Engineer: A lone tyrosine sits among the lysines of a mostly helical site on our target, the delta subunit of bacterial pyruvate ferredoxin oxidoreductase. The binder is an antibody Fv, numbered sequentially along each chain.

Target: MKISERVVLRFPKELVDKPTISTLIKKYDIEFNILQAQVLPQKEGLMVVVFSGEENIVKQALKELKNQGVSLQKLKQDIIRDEKICTHCGVCVGLCPTGAFYFDEQSRKVVFDYEKCITCMVCVKGCMVRAIKIKF

Starting design: VH: QVQLKESGPGLVAPSQSLSITCTVSGFSLTSSEVHWVRQPPGKGLEWLGMMRPDGFTFYNSALKSRLSISKDNSKSQVFLKMNSLQTDDTAMYYCASRFAREGELRDYWGQGTSVTVSS VL: DIVMTQSPSSLAMSVGQKVTMNCKSSQSLREEFVQFNFLAWYQQKPGQSPKLLIYFESIRQSGVPDRFIGSGSGTDFTLTISSVEAEDLADYFCQQQYSTTYTFGGGTKVEIK

Backbone model:
Amino acid sequence: MKISERVVLRFPKELVDKPTISTLIKKYDIEFNILQAQVLPQKEGLMVVVFSGEENIVKQALKELKNQGVSLQKLKQDIIRDEKICTHCGVCVGLCPTGAFYFDEQSRKVVFDYEKCITCMVCVKGCMVRAIKIKF
Amino acid sequence: QVQLKESGPGLVAPSQSLSITCTVSGFSLTSSEVHWVRQPPGKGLEWLGMMRPDGFTFYNSALKSRLSISKDNSKSQVFLKMNSLQTDDTAMYYCASRFAREGELRDYWGQGTSVTVSS
Amino acid sequence: DIVMTQSPSSLAMSVGQKVTMNCKSSQSLREEFVQFNFLAWYQQKPGQSPKLLIYFESIRQSGVPDRFIGSGSGTDFTLTISSVEAEDLADYFCQQQYSTTYTFGGGTKVEIK
Repeated sequence: MKISERVVLRFPKELVDKPTISTLIKKYDIEFNILQAQVLPQKEGLMVVVFSGEENIVKQALKELKNQGVSLQKLKQDIIRDEKICTHCGVCVGLCPTGAFYFDEQSRKVVFDYEKCITCMVCVKGCMVRAIKIKF
Repeated sequence: QVQLKESGPGLVAPSQSLSITCTVSGFSLTSSEVHWVRQPPGKGLEWLGMMRPDGFTFYNSALKSRLSISKDNSKSQVFLKMNSLQTDDTAMYYCASRFAREGELRDYWGQGTSVTVSS
Repeated sequence: DIVMTQSPSSLAMSVGQKVTMNCKSSQSLREEFVQFNFLAWYQQKPGQSPKLLIYFESIRQSGVPDRFIGSGSGTDFTLTISSVEAEDLADYFCQQQYSTTYTFGGGTKVEIK
């Protein structure tokens, strides 16, 4: 049974410069596609990826990543912005690693594209008026 | 064809060190890990440790102080060293690897090498 | 390390009988992110290297007969041979594959009387 699993990977700084993904792909013969990445030396790495292949093999590979110290999170939309509270200040536009928040050209209001959201929660912490919350 | 073959000394005296070589073919040590497992005569399997492709090792906690696993990627060889041998270290020693082949997870085991610890 | 306890240590059965053996782990082997139990069963016939029968608690390796049935969850697991055959004379071991230290159970010897 072939699957495609969309996953957010968080690499501790000790793993950022290691060939963790390439080794995994060779071992398991799975397909790997990067949707977004933020990787800097000596800092935690963040990637949004798609693993594709046989279900059992993809899931074994994900377990192995976790055992190596990579944090795994399923990609889902669970961020809500309360537009009644939002001041459209744009701090979240600057903080968002994937561009899920942006300014509309005409209205100059902040817009949220849930398709680009990786649920990293940076915007929740950065919103001065607490307009951005985790879906409960 | 995937193959793993253990080569060891056969007979070793107590208090000495054991060195066993696992020679692999059909896959690269830069892409797949190798496990060491032993089995005393008439007894069960005991996992000893693992060498990851990136060089990290993990060991059975009870034996960690006496074990060392290393490898030479260019020779396709993984080495097990065990210090301070006792007679209860007498066992069949296996190396094994696991990875995906033909769309499923596969285990590959060597035939094992017998090691007897005796004076 | 995760401790694996197998029972019984041995069984003697006639051809055609149902064989059940158990394996218990000292902690859960379930990985919620992927929703699998990381428990494998190995068969070792006399004079041979171990052979993987079942991984992820219930998934048979290709070429393993349908009579071998893995079940269980969390900390309690069962290998069942629905109708034992003479060729099933072997030692059977569970192994946790959840952690990085891959411990085995003590084994169950199955004999044909």

Analyst: That is target Tyr28. The VH loops cover it and neighboring Lys27, while VL lies against target Lys59, Lys63 and Lys66. All structures and changes in binding here come from computation, not measurement.

Engineer: With the starting design as the reference, what does VL Phe38→Trp do in CDR-L1?

Analyst: It is predicted to weaken binding greatly. Phenylalanine rests against target Lys63, and with tryptophan no reliable complex emerges. The larger ring may not fit there.

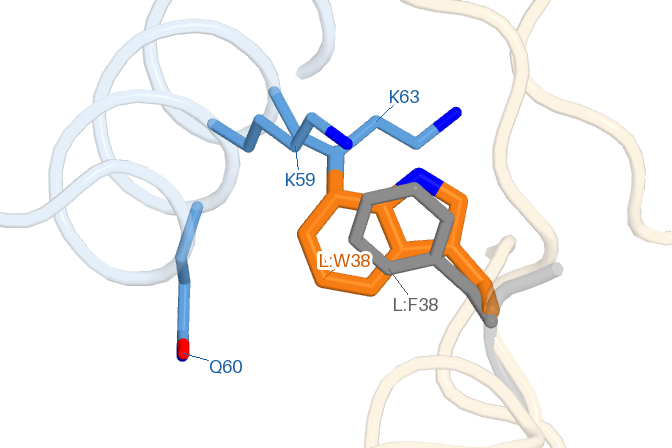
VL Phe38→Trp, with the old side chain gray, the new one orange, and target Lys59, Gln60 and Lys63 blue. Only one of the repeated predictions is pictured each time, with dashes for its possible hydrogen bonds; the text goes by what most predictions agree on, which may be fewer bonds.

Engineer: And VH Arg52→Trp, in CDR-H2?

Analyst: The calculation disfavors it. Arginine touches target Gln68, whereas tryptophan reaches both Asn67 and Gln68, and VL Tyr55 gains a hydrogen bond to target Asn56. These added contacts don't explain the setback.

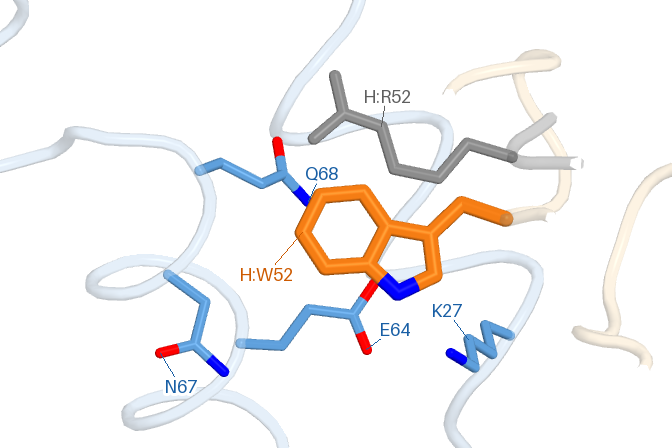
VH Arg52→Trp beside target Lys27, Glu64, Asn67 and Gln68.

Engineer: What about VH Leu105→Tyr, in CDR-H3?

Analyst: That variant is strongly disfavored. Leucine nestles against target Tyr28, Ile57 and Gln60, a partly hydrophobic patch. The tyrosine variant cannot be placed with confidence, perhaps because its ring and hydroxyl need more room.

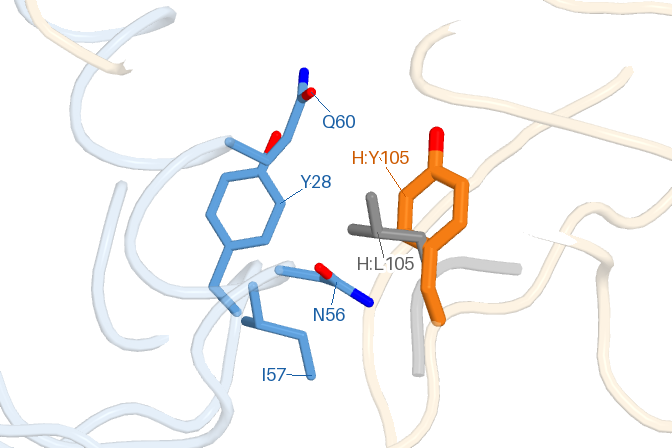
VH Leu105→Tyr with target Tyr28, Asn56, Ile57 and Gln60.

Engineer: How does VL Tyr98→Phe fare in CDR-L3?

Analyst: Predicted binding weakens. Phenylalanine keeps the packing and backbone hydrogen bond with target Lys63, but the bond to Asn67 goes, as does the salt bridge from VL Glu31 to Lys63. The hydroxyl may help organize this polar network.

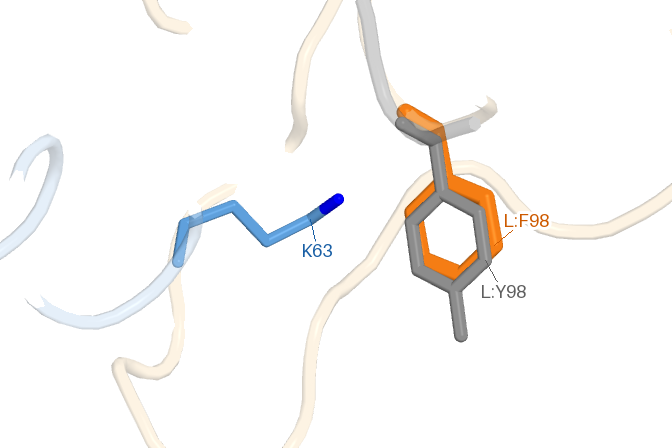
VL Tyr98→Phe next to target Lys63.

Engineer: Suppose VL takes Phe33→Asp, Phe38→Tyr and Tyr98→Trp together.

Analyst: The set is predicted to weaken binding sharply, leaving no dependable arrangement to inspect. In the reference, VL Phe33 lies against target Val7, Leu72, Gln73 and Lys74, and the other two rings meet Lys63. Aspartate would be a poor partner for valine and leucine, but no single substitution can be blamed.

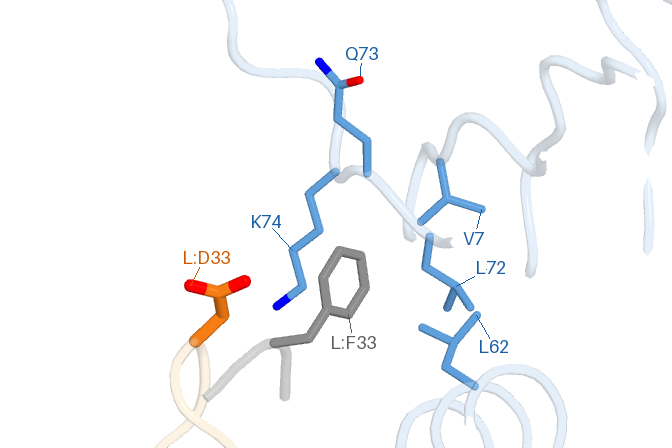
VL Phe33→Asp among target Val7, Leu62, Leu72, Gln73 and Lys74.

Engineer: Back in CDR-H3, what comes of VH Ala100→Tyr?

Analyst: It is disfavored. Alanine fits against target Tyr28 and Ile57 while its backbone hydrogen-bonds to that of Lys27. Tyrosine keeps only Ile57, and VH Leu105 loses Tyr28, although VH Glu33 gains packing against Lys27. The added bulk probably displaces the loop.

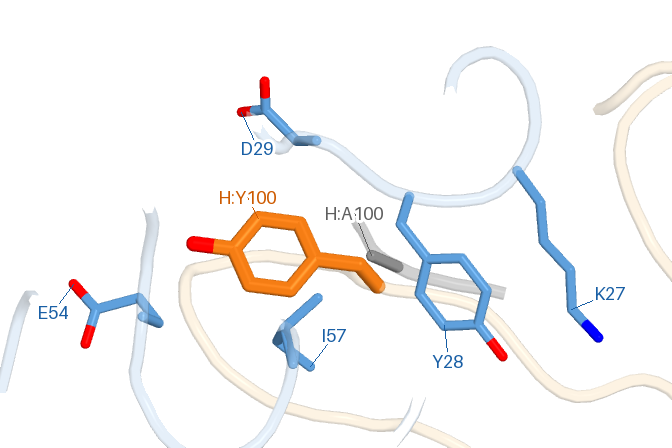
VH Ala100→Tyr with target Lys27, Tyr28 and Ile57.

Engineer: And the framework substitution VL Tyr55→Phe?

Analyst: Predicted binding is essentially unchanged. Either ring leans on target Asn56, so the hydroxyl seems dispensable. The starting design remains the reference.

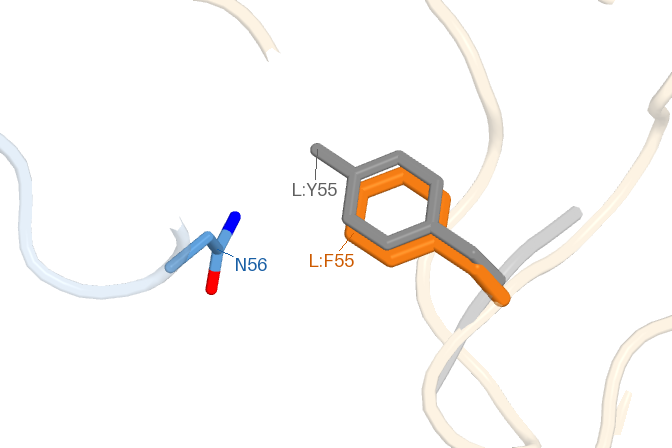
VL Tyr55→Phe beside target Asn56.

Engineer: What happens with VL Val34→Tyr, in CDR-L1?

Analyst: The calculation heavily disfavors it. Compact valine sits against target Lys59 and Leu62, while tyrosine yields no trustworthy binding geometry. Crowding is a plausible cause.

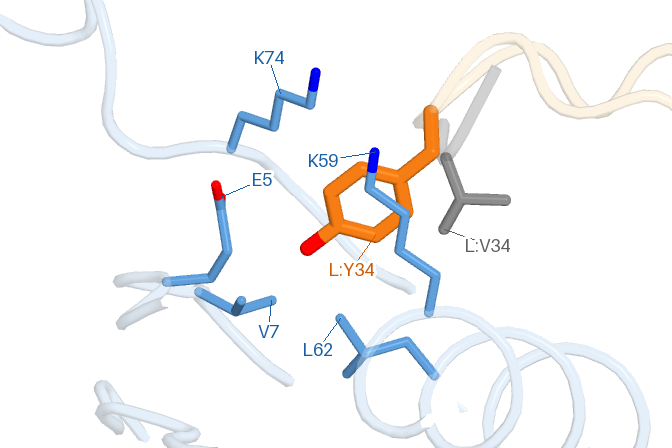
VL Val34→Tyr near target Val7, Lys59 and Leu62.

Engineer: How about combining VH Glu33→Asp, VH Asp54→Leu and VL Phe36→Gln?

Analyst: Together they are predicted to strengthen binding, and this variant becomes the reference. In CDR-H1, the shorter Asp33 keeps the salt bridge to target Lys27 and is still near the like charge of Glu64. In CDR-H2, Leu54 finds target Pro19, a nonpolar partner, where aspartate has no lasting contact. In CDR-L1, Gln36 meets target Lys59 as phenylalanine does.

Elsewhere, VL Phe56 gains contact with Lys59, and VH Arg52 forms a salt bridge with target Glu64 while coming near the positive Lys27. The new leucine contact may contribute, but the three substitutions are not separated.

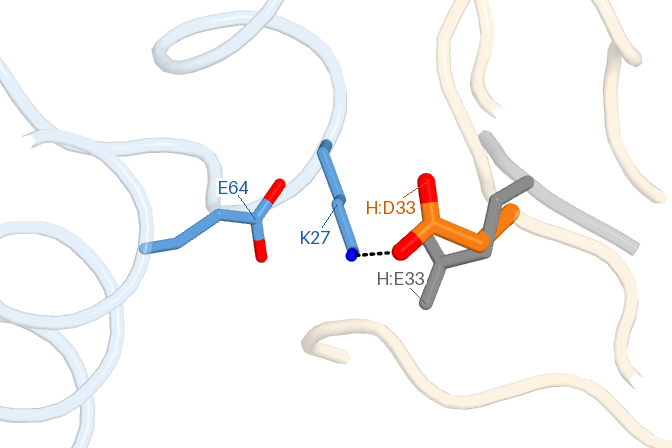
VH Glu33→Asp with target Lys27 and Glu64.

Engineer: From there, what do VH Ser31→Thr, VH Leu105→Asp and VL Phe33→Tyr do?

Analyst: Binding is predicted to be much weaker, with no credible complex. The reference has VH Ser31 against target Lys26, VH Leu105 on the Tyr28 patch and VL Phe33 by Val7 and Leu72. Burying a charge in place of leucine could be costly, though the other substitutions may matter too.

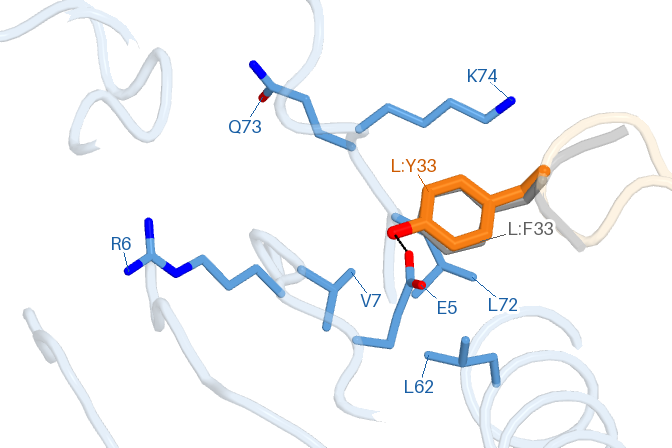
VL Phe33→Tyr among target Val7, Leu72, Gln73 and Lys74.

Engineer: What does VH Arg52→Trp do on the current reference?

Analyst: Here the calculation favors it, and it is carried into the new reference. Tryptophan again lies against target Asn67 and Gln68. Arginine's salt bridge to Glu64 goes, but so do two like-charge pairings: VH Arg52 with target Lys27, and VH Asp33 with target Glu64. The earlier tryptophan variant shows no such relief, which may explain why the same substitution fares differently with different neighbors.

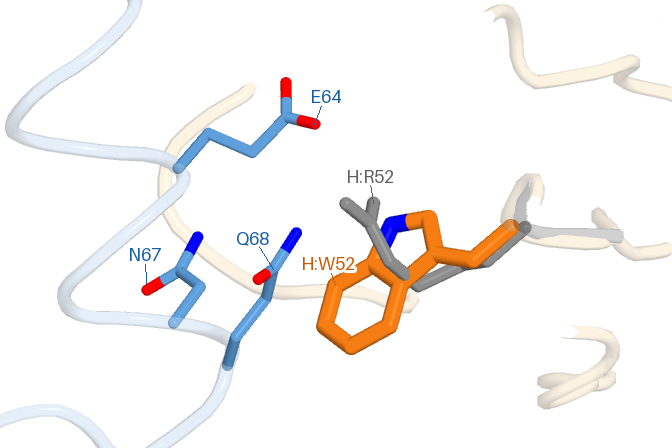
VH Arg52→Trp beside target Glu64, Asn67 and Gln68.

Engineer: Staying in CDR-H2, what about VH Phe56→Leu?

Analyst: The calculation has no real preference, so the reference stands. Neither side chain makes sustained contact with the target.

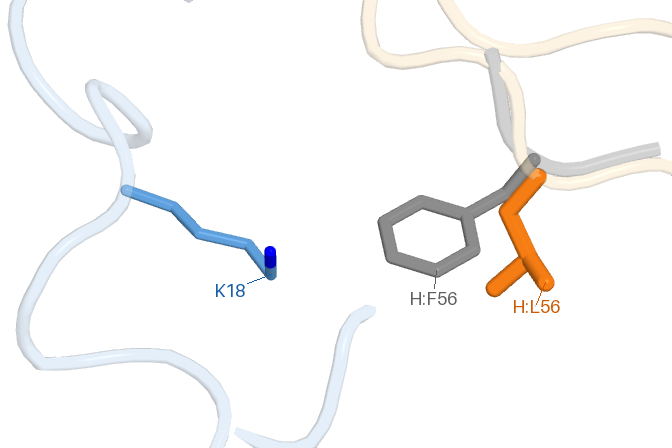
VH Phe56→Leu with target Lys18.

Engineer: And VH Ser31→Thr and Ser32→Tyr, along with VL Gln35→Glu?

Analyst: Predicted binding stays about level, and none is kept. VH Thr31 adds target Lys27 to the Lys26 contact, and VH Tyr32 rests on Lys27, which serine only grazes. VL Glu35 just brushes target Lys59, where glutamine has no steady partner, and VL Val34 gains a backbone hydrogen bond to that lysine.

Meanwhile, in CDR-H3, Phe99 loses its packing on target Lys27, Ala100 its backbone bond to Lys27, and Leu105 its contact with Tyr28. Gains and losses appear to cancel.

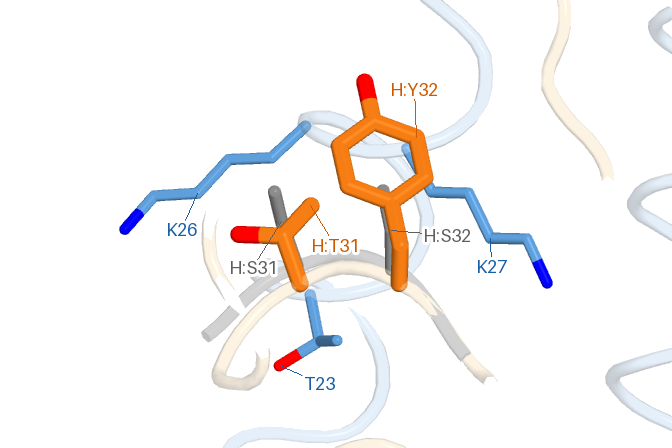
VH Ser31→Thr and Ser32→Tyr near target Thr23, Lys26 and Lys27.

Engineer: What follows from VL Thr100→Pro, in CDR-L3?

Analyst: It is roughly neutral in the calculation, and threonine stays. Threonine sits against target Asn67, which proline scarcely reaches, suggesting that this contact contributes little.

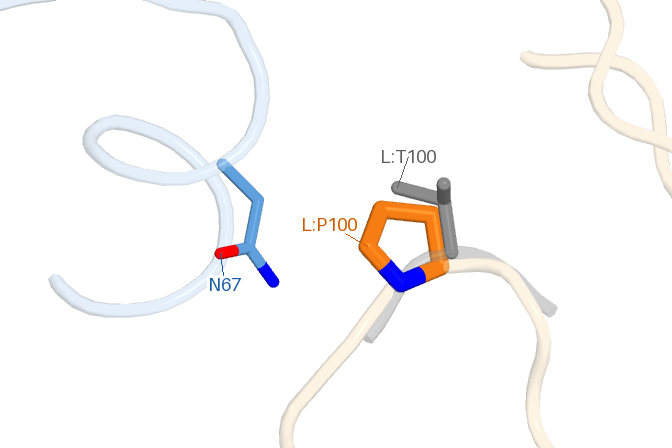
VL Thr100→Pro next to target Asn67.

Engineer: Which design comes out best overall?

Analyst: The one carrying VH Glu33→Asp, Arg52→Trp and Asp54→Leu with VL Phe36→Gln. It is predicted to bind far better than the start, with a confidently modelled interface.

Its sequence: VH: QVQLKESGPGLVAPSQSLSITCTVSGFSLTSSDVHWVRQPPGKGLEWLGMMWPLGFTFYNSALKSRLSISKDNSKSQVFLKMNSLQTDDTAMYYCASRFAREGELRDYWGQGTSVTVSS VL: DIVMTQSPSSLAMSVGQKVTMNCKSSQSLREEFVQQNFLAWYQQKPGQSPKLLIYFESIRQSGVPDRFIGSGSGTDFTLTISSVEAEDLADYFCQQQYSTTYTFGGGTKVEIK

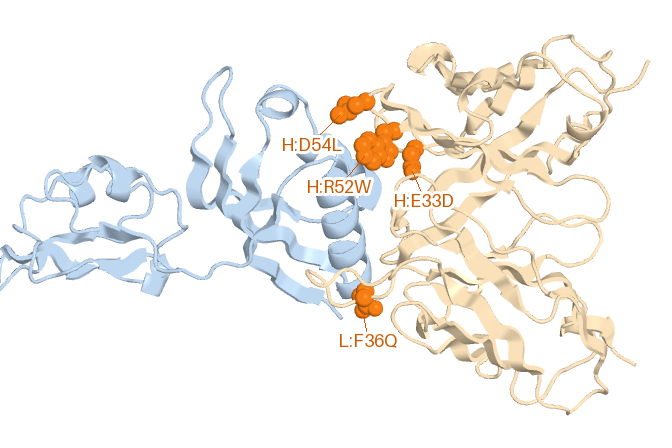
The whole final complex, with the target pale blue, the binder pale orange and side chains that differ from the start as orange spheres.

Engineer: So what does this target want from a binder?

Analyst: The predictions favor compact nonpolar side chains, VH Ala100 and Leu105, against target Tyr28 and Ile57, and VL Val34 against Lys59 and Leu62. Around target Lys63 they favor VL Phe38 and Tyr98, hydroxyl included, with acidic VL Glu31 bridging to Lys63 and Lys66. VL Phe33 covers target Val7 and Leu72, though its replacements appear only in combinations.

They also favor, as a set, VH Asp33 at target Lys27, VH Leu54 at Pro19 and VL Gln36 at Lys59. VH Trp52, against Asn67 and Gln68, is favored with that set and disfavored without it. The calculations argue against tyrosine at VH 100, VH 105 or VL 34, tryptophan at VL 38 and, less certainly, acids on the hydrophobic patches.